The target is a DUF1707 domain-containing protein from Streptomyces.

Target sequence: MADEQDVPTERGLLRVSDAEREAAAGRLQAAVGEGRLSLEELDRRVAALYAARTRGEMEAVTADLPVEATPKSLRIHRVKSLSRIDGRWQVPAVLTVDCYDALVRLDFRQAAFVHPEVRIELSATKSLLRLRLPPGAVVDANGLVFHKAFVRNRVRPAKGVPGGARFVVTGQLVKGMLILR

Starting nanobody, numbered sequentially along the chain: QVQLQQSGGGLVQAGGSLRLSCAASGRSFSSYIMGWFRQAPGKEREFVGGIWGIGDSTTYADSVRGRFTISRDDAKATVYLQMNSLKPEDTAVYYCATARLEDFDAFFDGPLIWGQGTQVTVSS

Predicted complex (target, then binder):
Amino acid sequence: MADEQDVPTERGLLRVSDAEREAAAGRLQAAVGEGRLSLEELDRRVAALYAARTRGEMEAVTADLPVEATPKSLRIHRVKSLSRIDGRWQVPAVLTVDCYDALVRLDFRQAAFVHPEVRIELSATKSLLRLRLPPGAVVDANGLVFHKAFVRNRVRPAKGVPGGARFVVTGQLVKGMLILR
Amino acid sequence: QVQLQQSGGGLVQAGGSLRLSCAASGRSFSSYIMGWFRQAPGKEREFVGGIWGIGDSTTYADSVRGRFTISRDDAKATVYLQMNSLKPEDTAVYYCATARLEDFDAFFDGPLIWGQGTQVTVSS
């Protein structure tokens, strides 16, 4: 049995579905319509797309094209649950997090950033939240208001790594804990 | 360090009830999140529910929501799992577990402090 420990990019090794291929082909066709690819280049990339066996190989075919516009905002709503978001998710400019009686981990270490600054607007009650930040992240939580709650900032300067994404945390935290690492 | 001692459990008929206890010793009980997990034969250990923080917040896995209730007695440093309307599929070894509040994400994939486990068997 293969040892899969410490393989944080497992999604890149996943086998590609027919539906995923067709979605990527649509992106290539749109790129021709936008003038980013010639018809000859489209033909070559479609052939590569259908030869791809893993998600990582498929994503490489469109890597130099714009992804669909990253949403300017995303709302996360969690109630009485234990949940996490991790992997290569796309991070919006504004992330709204609304939690009640929840235990939540948001892991940004493999996430895709389009924006140099990410605003996180919290409305969290009776919740425990951890934000796992990529190396070099800078966090400004001065705009966070809290009542019967704790904020633990464990973000450390990354040795030898230039400054990364800037996170601005605002909103409110009531009867809970926010941990930044 | 915190140590966990479990009690309760046993054999019960479907539709019946049991209450499990998990007594904590050592450091302050109020600075920890307490949870229950279970492991059926041949299956991975799964989260059942937890209790934490200011105001005794609780959460439950969907499979037990509405049937199981977690409570605690801070004076006795004890957490309870009240299990009602038991089904044969609730048969498992039940574990209490704990971590400091600031290390709560250990409940996802990190090291927890575990109780010794208590067998619950629900017959049809």
């Amino acid at each position: 049995m293969a040892d899969e420990q410490d393989v944080p990019t497992e999604r890149g090794l996943l086998r590609v579905s027919d539906a995923e291929r067709e979605a990527a082909a649509g992106r290539l066709q749109a790129a021709v319509g936008e003038g980013r690819l010639s018809l000859e280049e489209l033909d070559r990339r479609v052939a590569a797309l259908y030869a791809a066996r893993t998600r990582g190989e498929m994503e490489a075919v469109t890597a130099d094209l714009p992804v669909e516009a990253t949403p300017k905002s995303l709302r996360i709503h969690r109630v009485k649950s234990l949940s996490r978001i991790d992997g290569r998710w796309q991070v919006p400019a504004v992330l709204t997090v609304d939690c009640y009686d929840a235990l939540v981990r948001l892991d940004f270490r493999q996430a895709a950033f389009v924006h140099p600054e990410v605003r996180i607007e919290l409305s969290a009650t009776k919740s425990l939240l951890r934000l796992r930040l990529p190396p070099g992240a800078v966090v400004d939580a001065n705009g966070l208001v809290f009542h019967k709650a704790f904020v633990r900032n464990r973000v450390r300067p990354a040795k030898g790594v230039p400054g990364g994404a800037r996170f601005v945390v605002t909103g409110q935290l009531v009867k809970g804990m926010l941990i930044l690492r | 360090q915190v140590q966990l001692q479990q009690s309760g459990g046993g054999l019960v008929q479907a539709g019946g009830s049991l209450r499990l206890s998990c007594a904590a010793s050592g450091r302050s009980f109020s600075s920890y999140i307490m949870g229950w997990f279970r492991q059926a034969p041949g299956k991975e250990r799964e989260f059942v529910g937890g209790i934490w923080g200011i105001g005794d917040s609780t959460t439950y896995a969907d499979s037990v929501r509405g049937r199981f209730t977690i409570s605690r007695d801070d004076a006795k440093a004890t957490v309870y799992l009240q299990m009602n309307s038991l089904k044969p599929e609730d048969t498992a070894v039940y574990y209490c577990a704990t971590a400091r509040l600031e290390d709560f994400d250990a409940f996802f994939d990190g090291p927890l402090i575990w109780g010794q486990g208590t067998q619950v068997t629900v017959s049809s």

All structures and outcomes below are computed predictions, and none has been confirmed by experiment.

In trial 1, S28T+Y32R+G55D leaves predicted binding about the same. Binder positions 28 and 32, in CDR1, make no lasting target contact before or after, whereas the new Asp55 in CDR2 forms a salt bridge with target Lys175. Elsewhere, binder Glu102 loses its salt bridge to target Arg152, which may offset that gain. The starting sequence remains the working design.

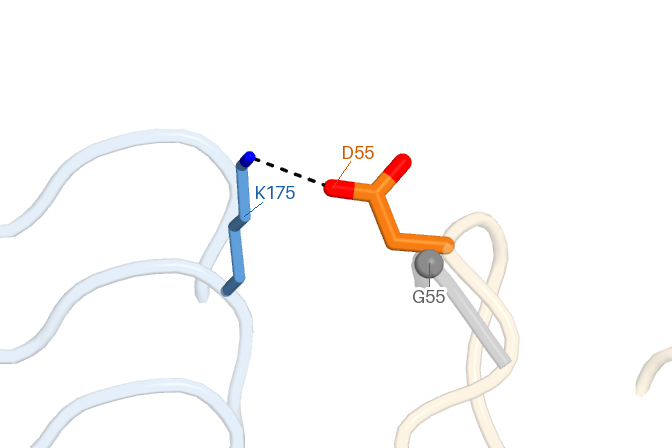
G55D beside target Lys175, with the old side chain in gray, the new one in orange and target residues in blue. The close-ups each come from a single predicted structure, whose polar contacts are dashed; some don't hold up in repeat predictions, and the text doesn't count them.

Trial 2 introduces I54P+A99S, and the modelled interface improves. Neither position 54 in CDR2 nor position 99 in CDR3 steadily touches the target in either form, so contacts do not explain the gain. Proline restricts the backbone and might help shape CDR2, but the effects cannot be separated. Both mutations enter the working design.

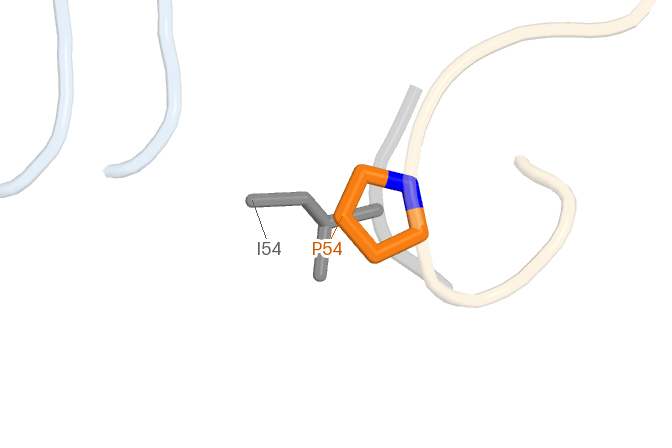
I54P, with the old binder laid onto the new pose and no target residue near enough to draw.

With F107L+F108L in trial 3, predicted affinity falls sharply, and no reliable complex emerges. In the working design's CDR3, Phe107 rests against target Leu82, while Phe108 lies across target Leu82, Ser83, Arg84 and Arg105. Leucine is hydrophobic too, but probably cannot cover this strand surface as broadly as an aromatic ring. The pair is discarded.

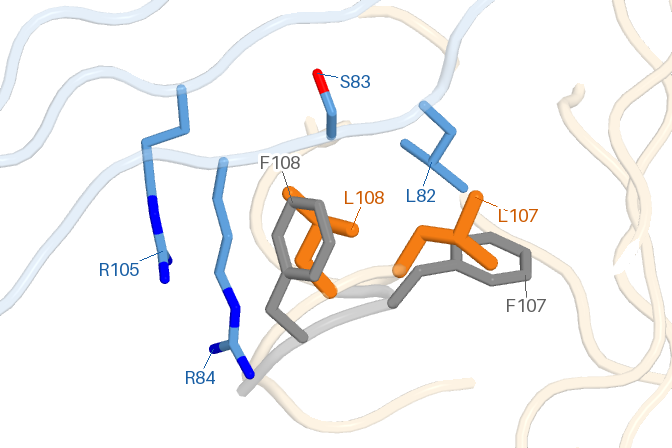
F108L and F107L laid onto the earlier design's pose, near target Leu82, Ser83, Arg84 and Arg105.

Trial 4, S57M+D105E+F108Y, ranks far worse and is dropped, its position on the target being uncertain. Binder Ser57 originally hydrogen-bonds to target Asp101, and binder Asp105 forms salt bridges with target Arg105 and Arg130. Methionine cannot donate that hydrogen bond, glutamate carries the charge farther out, and tyrosine adds a hydroxyl to the closely contacting ring at 108. Any of these could be responsible.

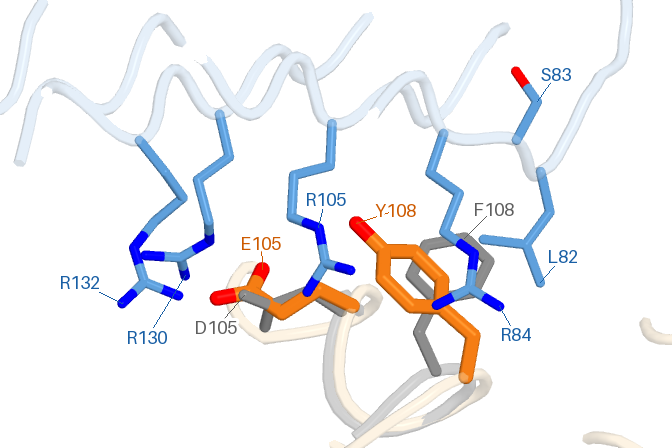
F108Y and D105E laid onto the earlier design's pose, near target Leu82, Ser83, Arg84, Arg105, Arg130 and Arg132.

Trial 5 makes Y32R alone, and predicted binding is stronger. Neither tyrosine nor arginine at this CDR1 position holds a contact with the target, so the effect is presumably indirect. The same mutation brings no net gain in trial 1, suggesting that its benefit depends on the surrounding sequence. Arg32 is carried forward.

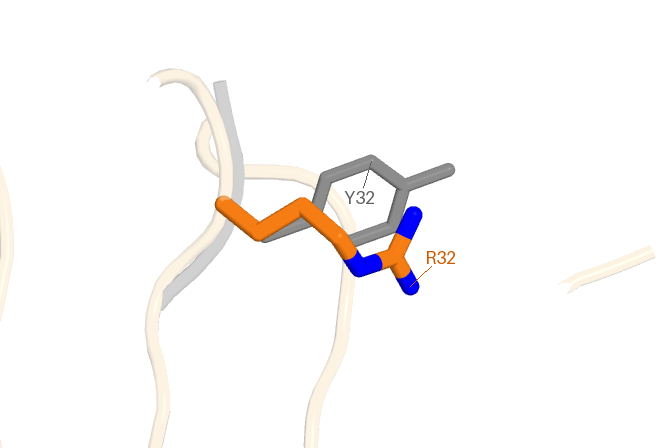
Y32R, with the old binder laid onto the new pose and no target residue within drawing range.

In trial 6, T58I+F104D is expected to reduce affinity greatly, and the binder cannot be placed with confidence. Binder Thr58 hydrogen-bonds to target Lys80 through its backbone, which isoleucine could in principle still do. Binder Phe104 covers target Leu128, Leu129, Arg130, Met177 and Ile179. A small, charged aspartate on this largely hydrophobic patch is the likelier cause, although it is not isolated. Neither mutation is kept.

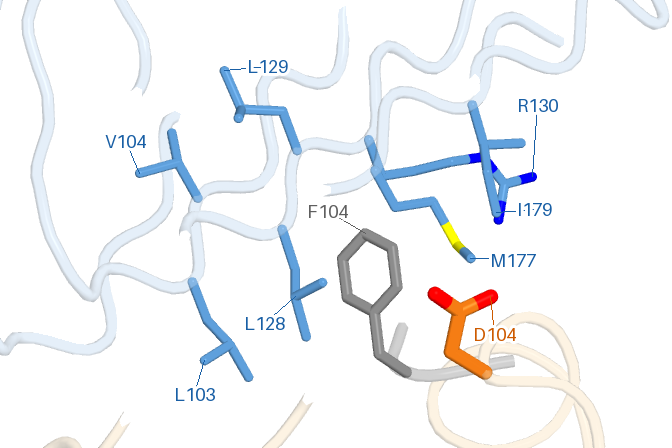
F104D laid onto the earlier design's pose, near target Leu103, Val104, Leu128, Leu129, Arg130, Met177 and Ile179.

The modelled interface deteriorates severely with T58A+F107H in trial 7, leaving no dependable pose, and the variant is set aside. Binder Thr58 uses its backbone to bond with target Lys80, and binder Phe107 only grazes target Leu82 and Leu103. Such modest side-chain contacts do not account for the size of the loss. The more polar histidine may suit the leucines poorly, or either mutation may alter loop shape.

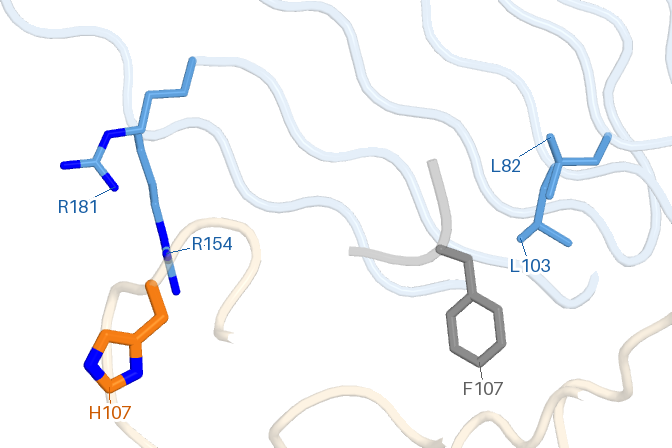
F107H laid onto the earlier design's pose, near target Leu82, Leu103, Arg154 and Arg181.

Trial 8 combines E102Y+D105W+F107L and ranks much worse, again without a trustworthy complex. Beforehand, binder Glu102 touches target Met177, binder Phe107 skims target Leu82 and Leu103, and binder Asp105 pairs with target Arg105, Arg130 and Arg132. Replacing that carboxylate with a bulky, neutral tryptophan plausibly does much of the damage, though the other mutations may contribute. The working design is unchanged.

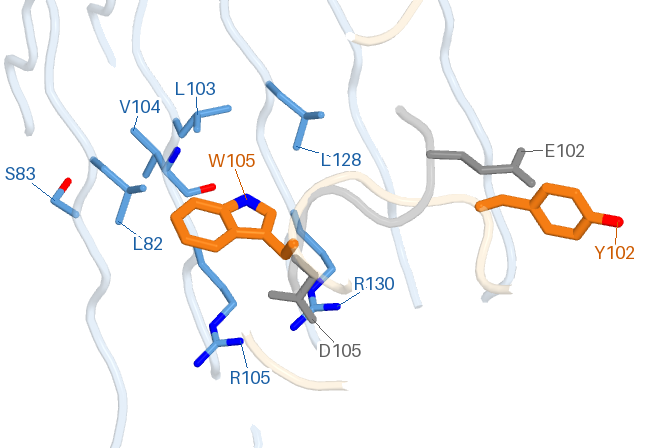
D105W and E102Y, with target Leu82, Ser83, Leu103, Val104, Arg105, Leu128 and Arg130.

For G55D+D56A+P111A in trial 9, predicted affinity rises. Where binder Gly55 only brushes target Lys126, Asp55 lies against Lys126 and Lys175 and forms a salt bridge with the latter. Binder positions 56 and 111 have no persistent target contact in either form. An acid suits these lysine-bearing loops, but G55D is also part of the neutral trial 1, so it cannot take the credit alone. All three mutations join the working design.

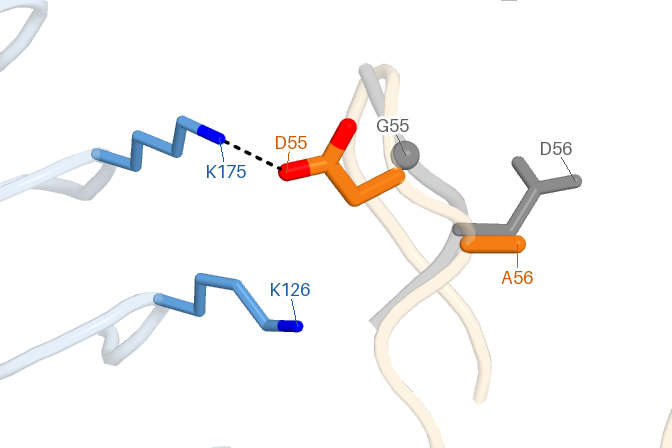
G55D and D56A, with target Lys126 and Lys175.

Predicted binding is far weaker with T59Y+F104D+D105Y in trial 10, and the docking is unreliable. Binder Thr59 normally sits against target Lys80 and Ser81 and hydrogen-bonds to their backbone, an arrangement that a long tyrosine is unlikely to reproduce. The variant also gives up the ring of binder Phe104 on the hydrophobic patch and the charge of binder Asp105 among the target arginines. The loss cannot be apportioned, and nothing is retained.

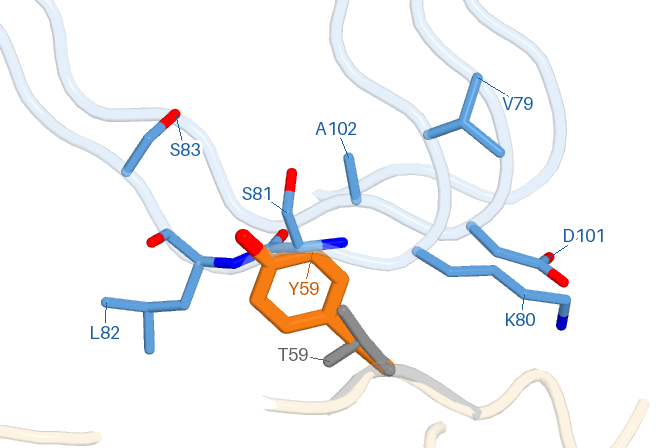
T59Y laid onto the earlier design's pose, near target Val79, Lys80, Ser81, Leu82, Ser83, Asp101 and Ala102.

Trial 11, F104M+D105E, ranks far below the working design and is rejected, with no well-defined binding mode. Methionine preserves hydrophobicity opposite target Leu128, Met177 and Ile179, and glutamate preserves the charge opposite target Arg105, Arg130 and Arg132. The result suggests that shape matters as well for at least one of these CDR3 residues, whether the flat ring of Phe104 or the short reach of Asp105.

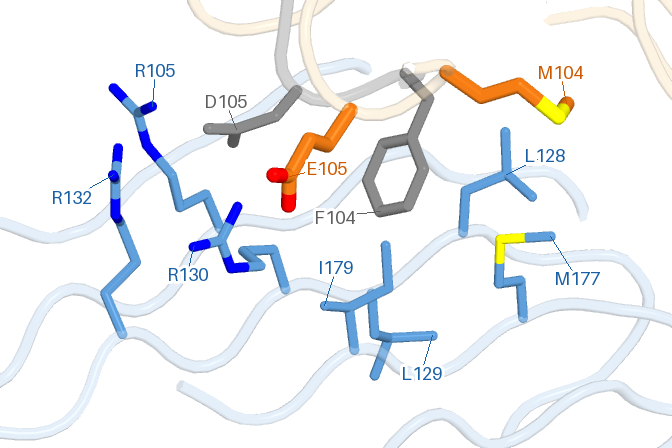
F104M and D105E laid onto the earlier design's pose, near target Arg105, Leu128, Leu129, Arg130, Arg132, Met177 and Ile179.

In trial 12, D105Q by itself causes a steep fall in predicted affinity, and the binder's placement becomes doubtful. Glutamine can hydrogen-bond, but it is longer than aspartate and cannot form the salt bridges to target Arg105, Arg130 and Arg132. A change at this position alone is thus enough to undo the modelled interface, and Asp105 stays.

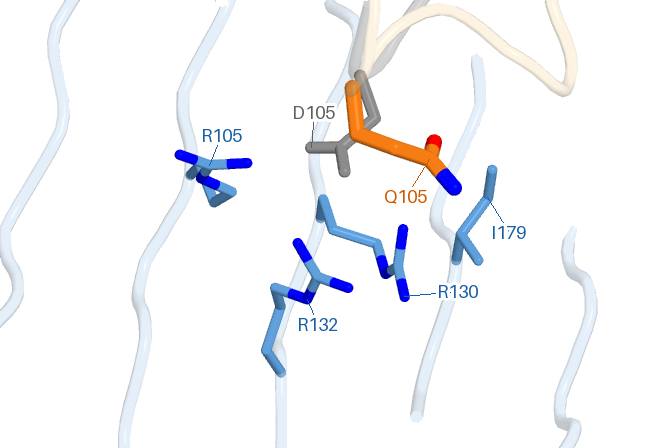
D105Q laid onto the earlier design's pose, near target Arg105, Arg130, Arg132 and Ile179.

Trial 13 makes D105N, and predicted binding is much weaker, with no credible pose. Asparagine closely matches aspartate in size and shape, so the comparison points to the negative charge itself. The clustered target Arg105, Arg130 and Arg132 appear to need a counter-charge that a neutral amide cannot supply. The working design keeps its aspartate.

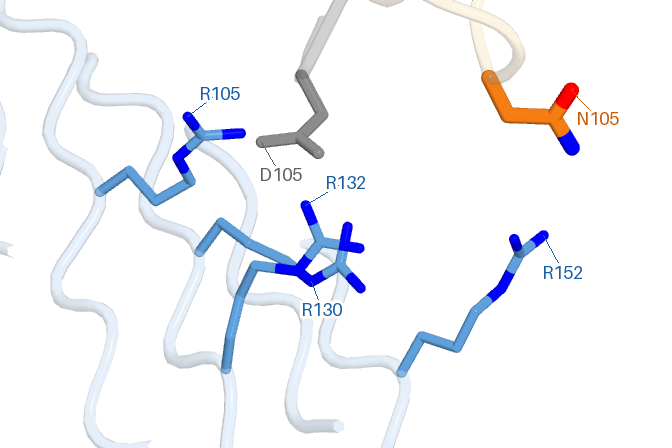
D105N laid onto the earlier design's pose, near target Arg105, Arg130, Arg132 and Arg152.

With D55G+A56S in trial 14, the design ranks about the same. Binder Gly55 loses the contacts with target Lys126 and Lys175, including the salt bridge, and position 56 still has no stable partner. That bridge therefore seems dispensable, and the gain in trial 9 may owe more to removing binder Asp56 or Pro111. The working design retains Asp55 and Ala56.

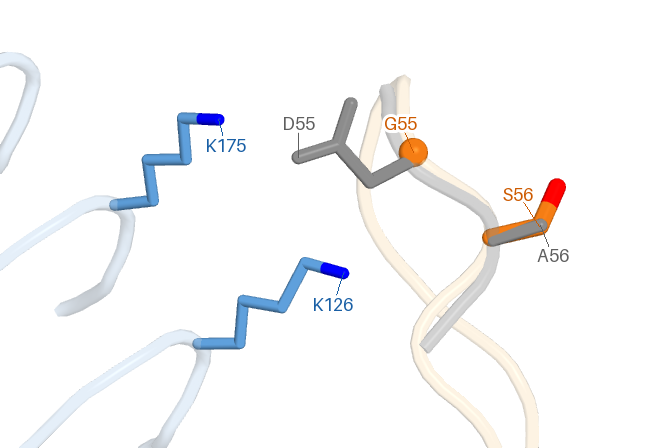
D55G and A56S, with target Lys126 and Lys175.

The modelled interface deteriorates greatly with S57Y in trial 15. Binder Tyr57 lies against target Lys126 and Lys175, but the serine's hydrogen bond to target Asp101 is gone. Binder Trp52 and Thr58 also lose their hydrogen bonds to target Lys126 and Lys80, respectively, although binder Phe104 gains contact with target Leu103. The large ring probably displaces CDR2, at a cost that its new packing does not repay. Ser57 is kept.

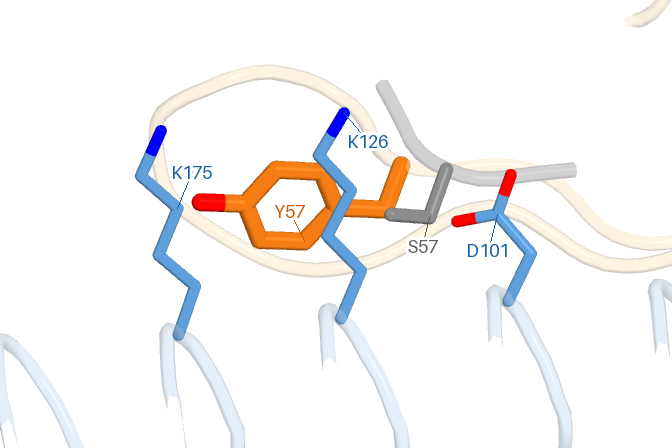
S57Y, with target Asp101, Lys126 and Lys175.

Trial 16, D55N+F107L, is expected to reduce affinity substantially and is not adopted. Binder Asn55 still touches target Lys175 but has no salt bridge, and binder Leu107 only skims target Leu82 and Leu103, whereas the phenylalanine sits against Leu103. Binder Ile33 also loses contact with target Leu103, and the hydrogen bonds from binder Trp52 and Thr58 disappear. Because losing the salt bridge is tolerated in trial 14, F107L is the likelier cause, perhaps because the ring supports the neighboring contacts.

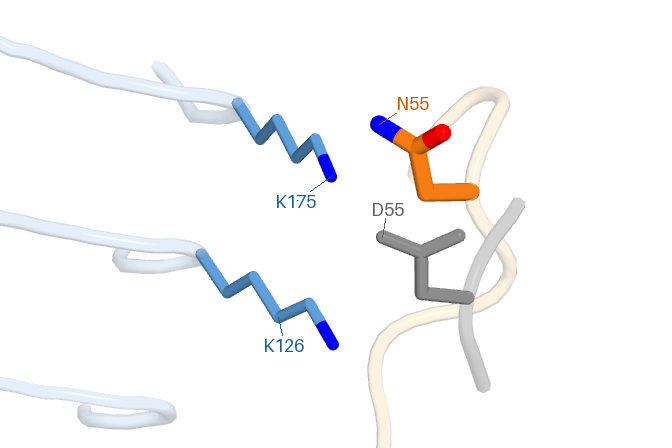
D55N, with target Lys126 and Lys175.

In trial 17, W52Y+E102V+D109Y ranks far worse and is discarded, as no convincing complex forms. Binder Trp52 spans target Asp101, Ala102, Leu103 and Leu128 and hydrogen-bonds to the backbone of Lys126. Tyrosine offers a smaller ring and a differently placed donor. The variant also replaces binder Glu102, which touches target Met177, and binder Asp109, which pairs with target Arg105. Poorer packing and the loss of acids facing a basic surface could both contribute.

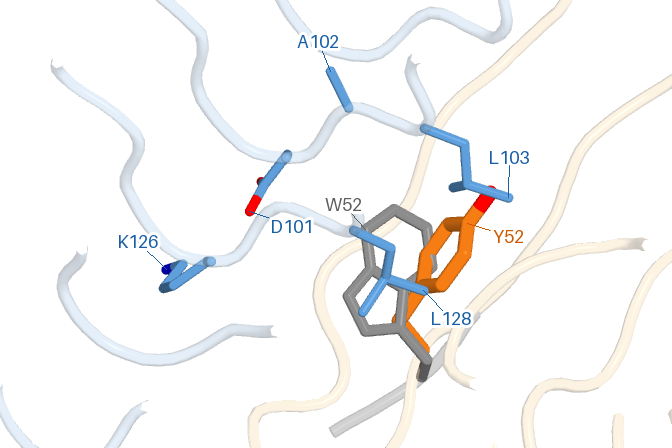
W52Y laid onto the earlier design's pose, near target Asp101, Ala102, Leu103, Lys126 and Leu128.

Predicted affinity falls heavily with D105Q+F108D in trial 18, and the pose is unresolved. Binder Phe108 covers target Leu82 to Arg84 and Leu103 to Arg105, and its backbone hydrogen-bonds to Arg84. An aspartate there might pair with a target arginine, but it gives up the aromatic surface and does not rescue the loss of Asp105. Since D105Q alone is already highly damaging, the separate effect of F108D is unknown. Both are left out.

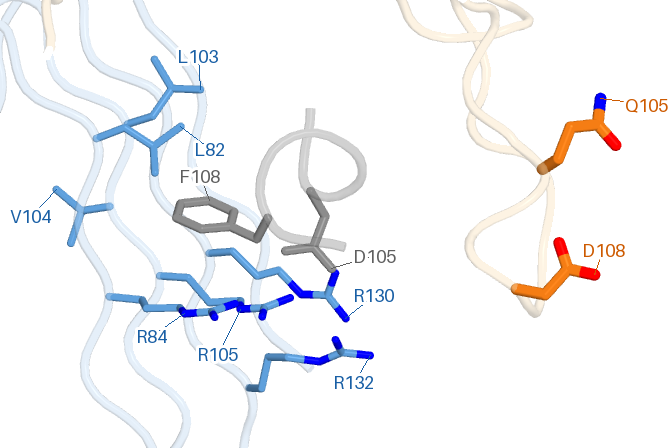
F108D and D105Q laid onto the earlier design's pose, near target Leu82, Arg84, Leu103, Val104, Arg105, Arg130 and Arg132.

The best design overall is that of trial 9, which carries Y32R+I54P+G55D+D56A+A99S+P111A. It ranks far better than the starting nanobody, and its interface is predicted with confidence.

Final sequence: QVQLQQSGGGLVQAGGSLRLSCAASGRSFSSRIMGWFRQAPGKEREFVGGIWGPDASTTYADSVRGRFTISRDDAKATVYLQMNSLKPEDTAVYYCATSRLEDFDAFFDGALIWGQGTQVTVSS

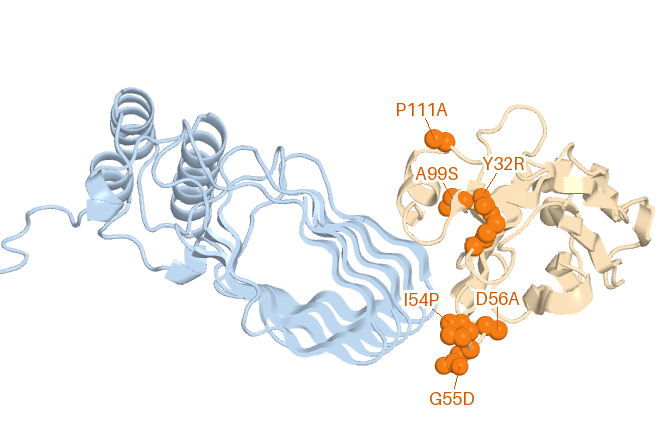
The final complex, with the target in pale blue, the binder in pale orange and side chains that differ from the start as orange spheres.

The predictions favor a binder that places a negative charge among the target's arginines and aromatic rings on the adjoining hydrophobic surface. The clearest requirement is an acid at binder position 105, facing target Arg105, Arg130 and Arg132. Neutral amides there rank far worse, and glutamate, tried only in combination, gives no sign of substituting for aspartate. Around it, the favored binder residues are Phe104 over target Leu128, Met177 and Ile179, Phe107 beside target Leu103, and Phe108 across target Leu82 to Arg84, with Asp109 also pairing with target Arg105. In CDR2, they are Trp52 against target Leu103 and Leu128, a small hydrogen-bond donor at 57 for target Asp101, and Thr58 and Thr59 along target Lys80 and Ser81. Apart from positions 57 and 105, these preferences rest on contacts and combined mutations.

The predictions argue against neutralizing binder Asp105, adding bulk at position 57, or replacing the interface rings, even with similar residues. The salt bridge from binder Asp55 to target Lys175 appears optional. Every retained mutation other than G55D lies at a position without steady target contact, so the modelled gains favor keeping the central contacts intact and adjusting the loop residues around them.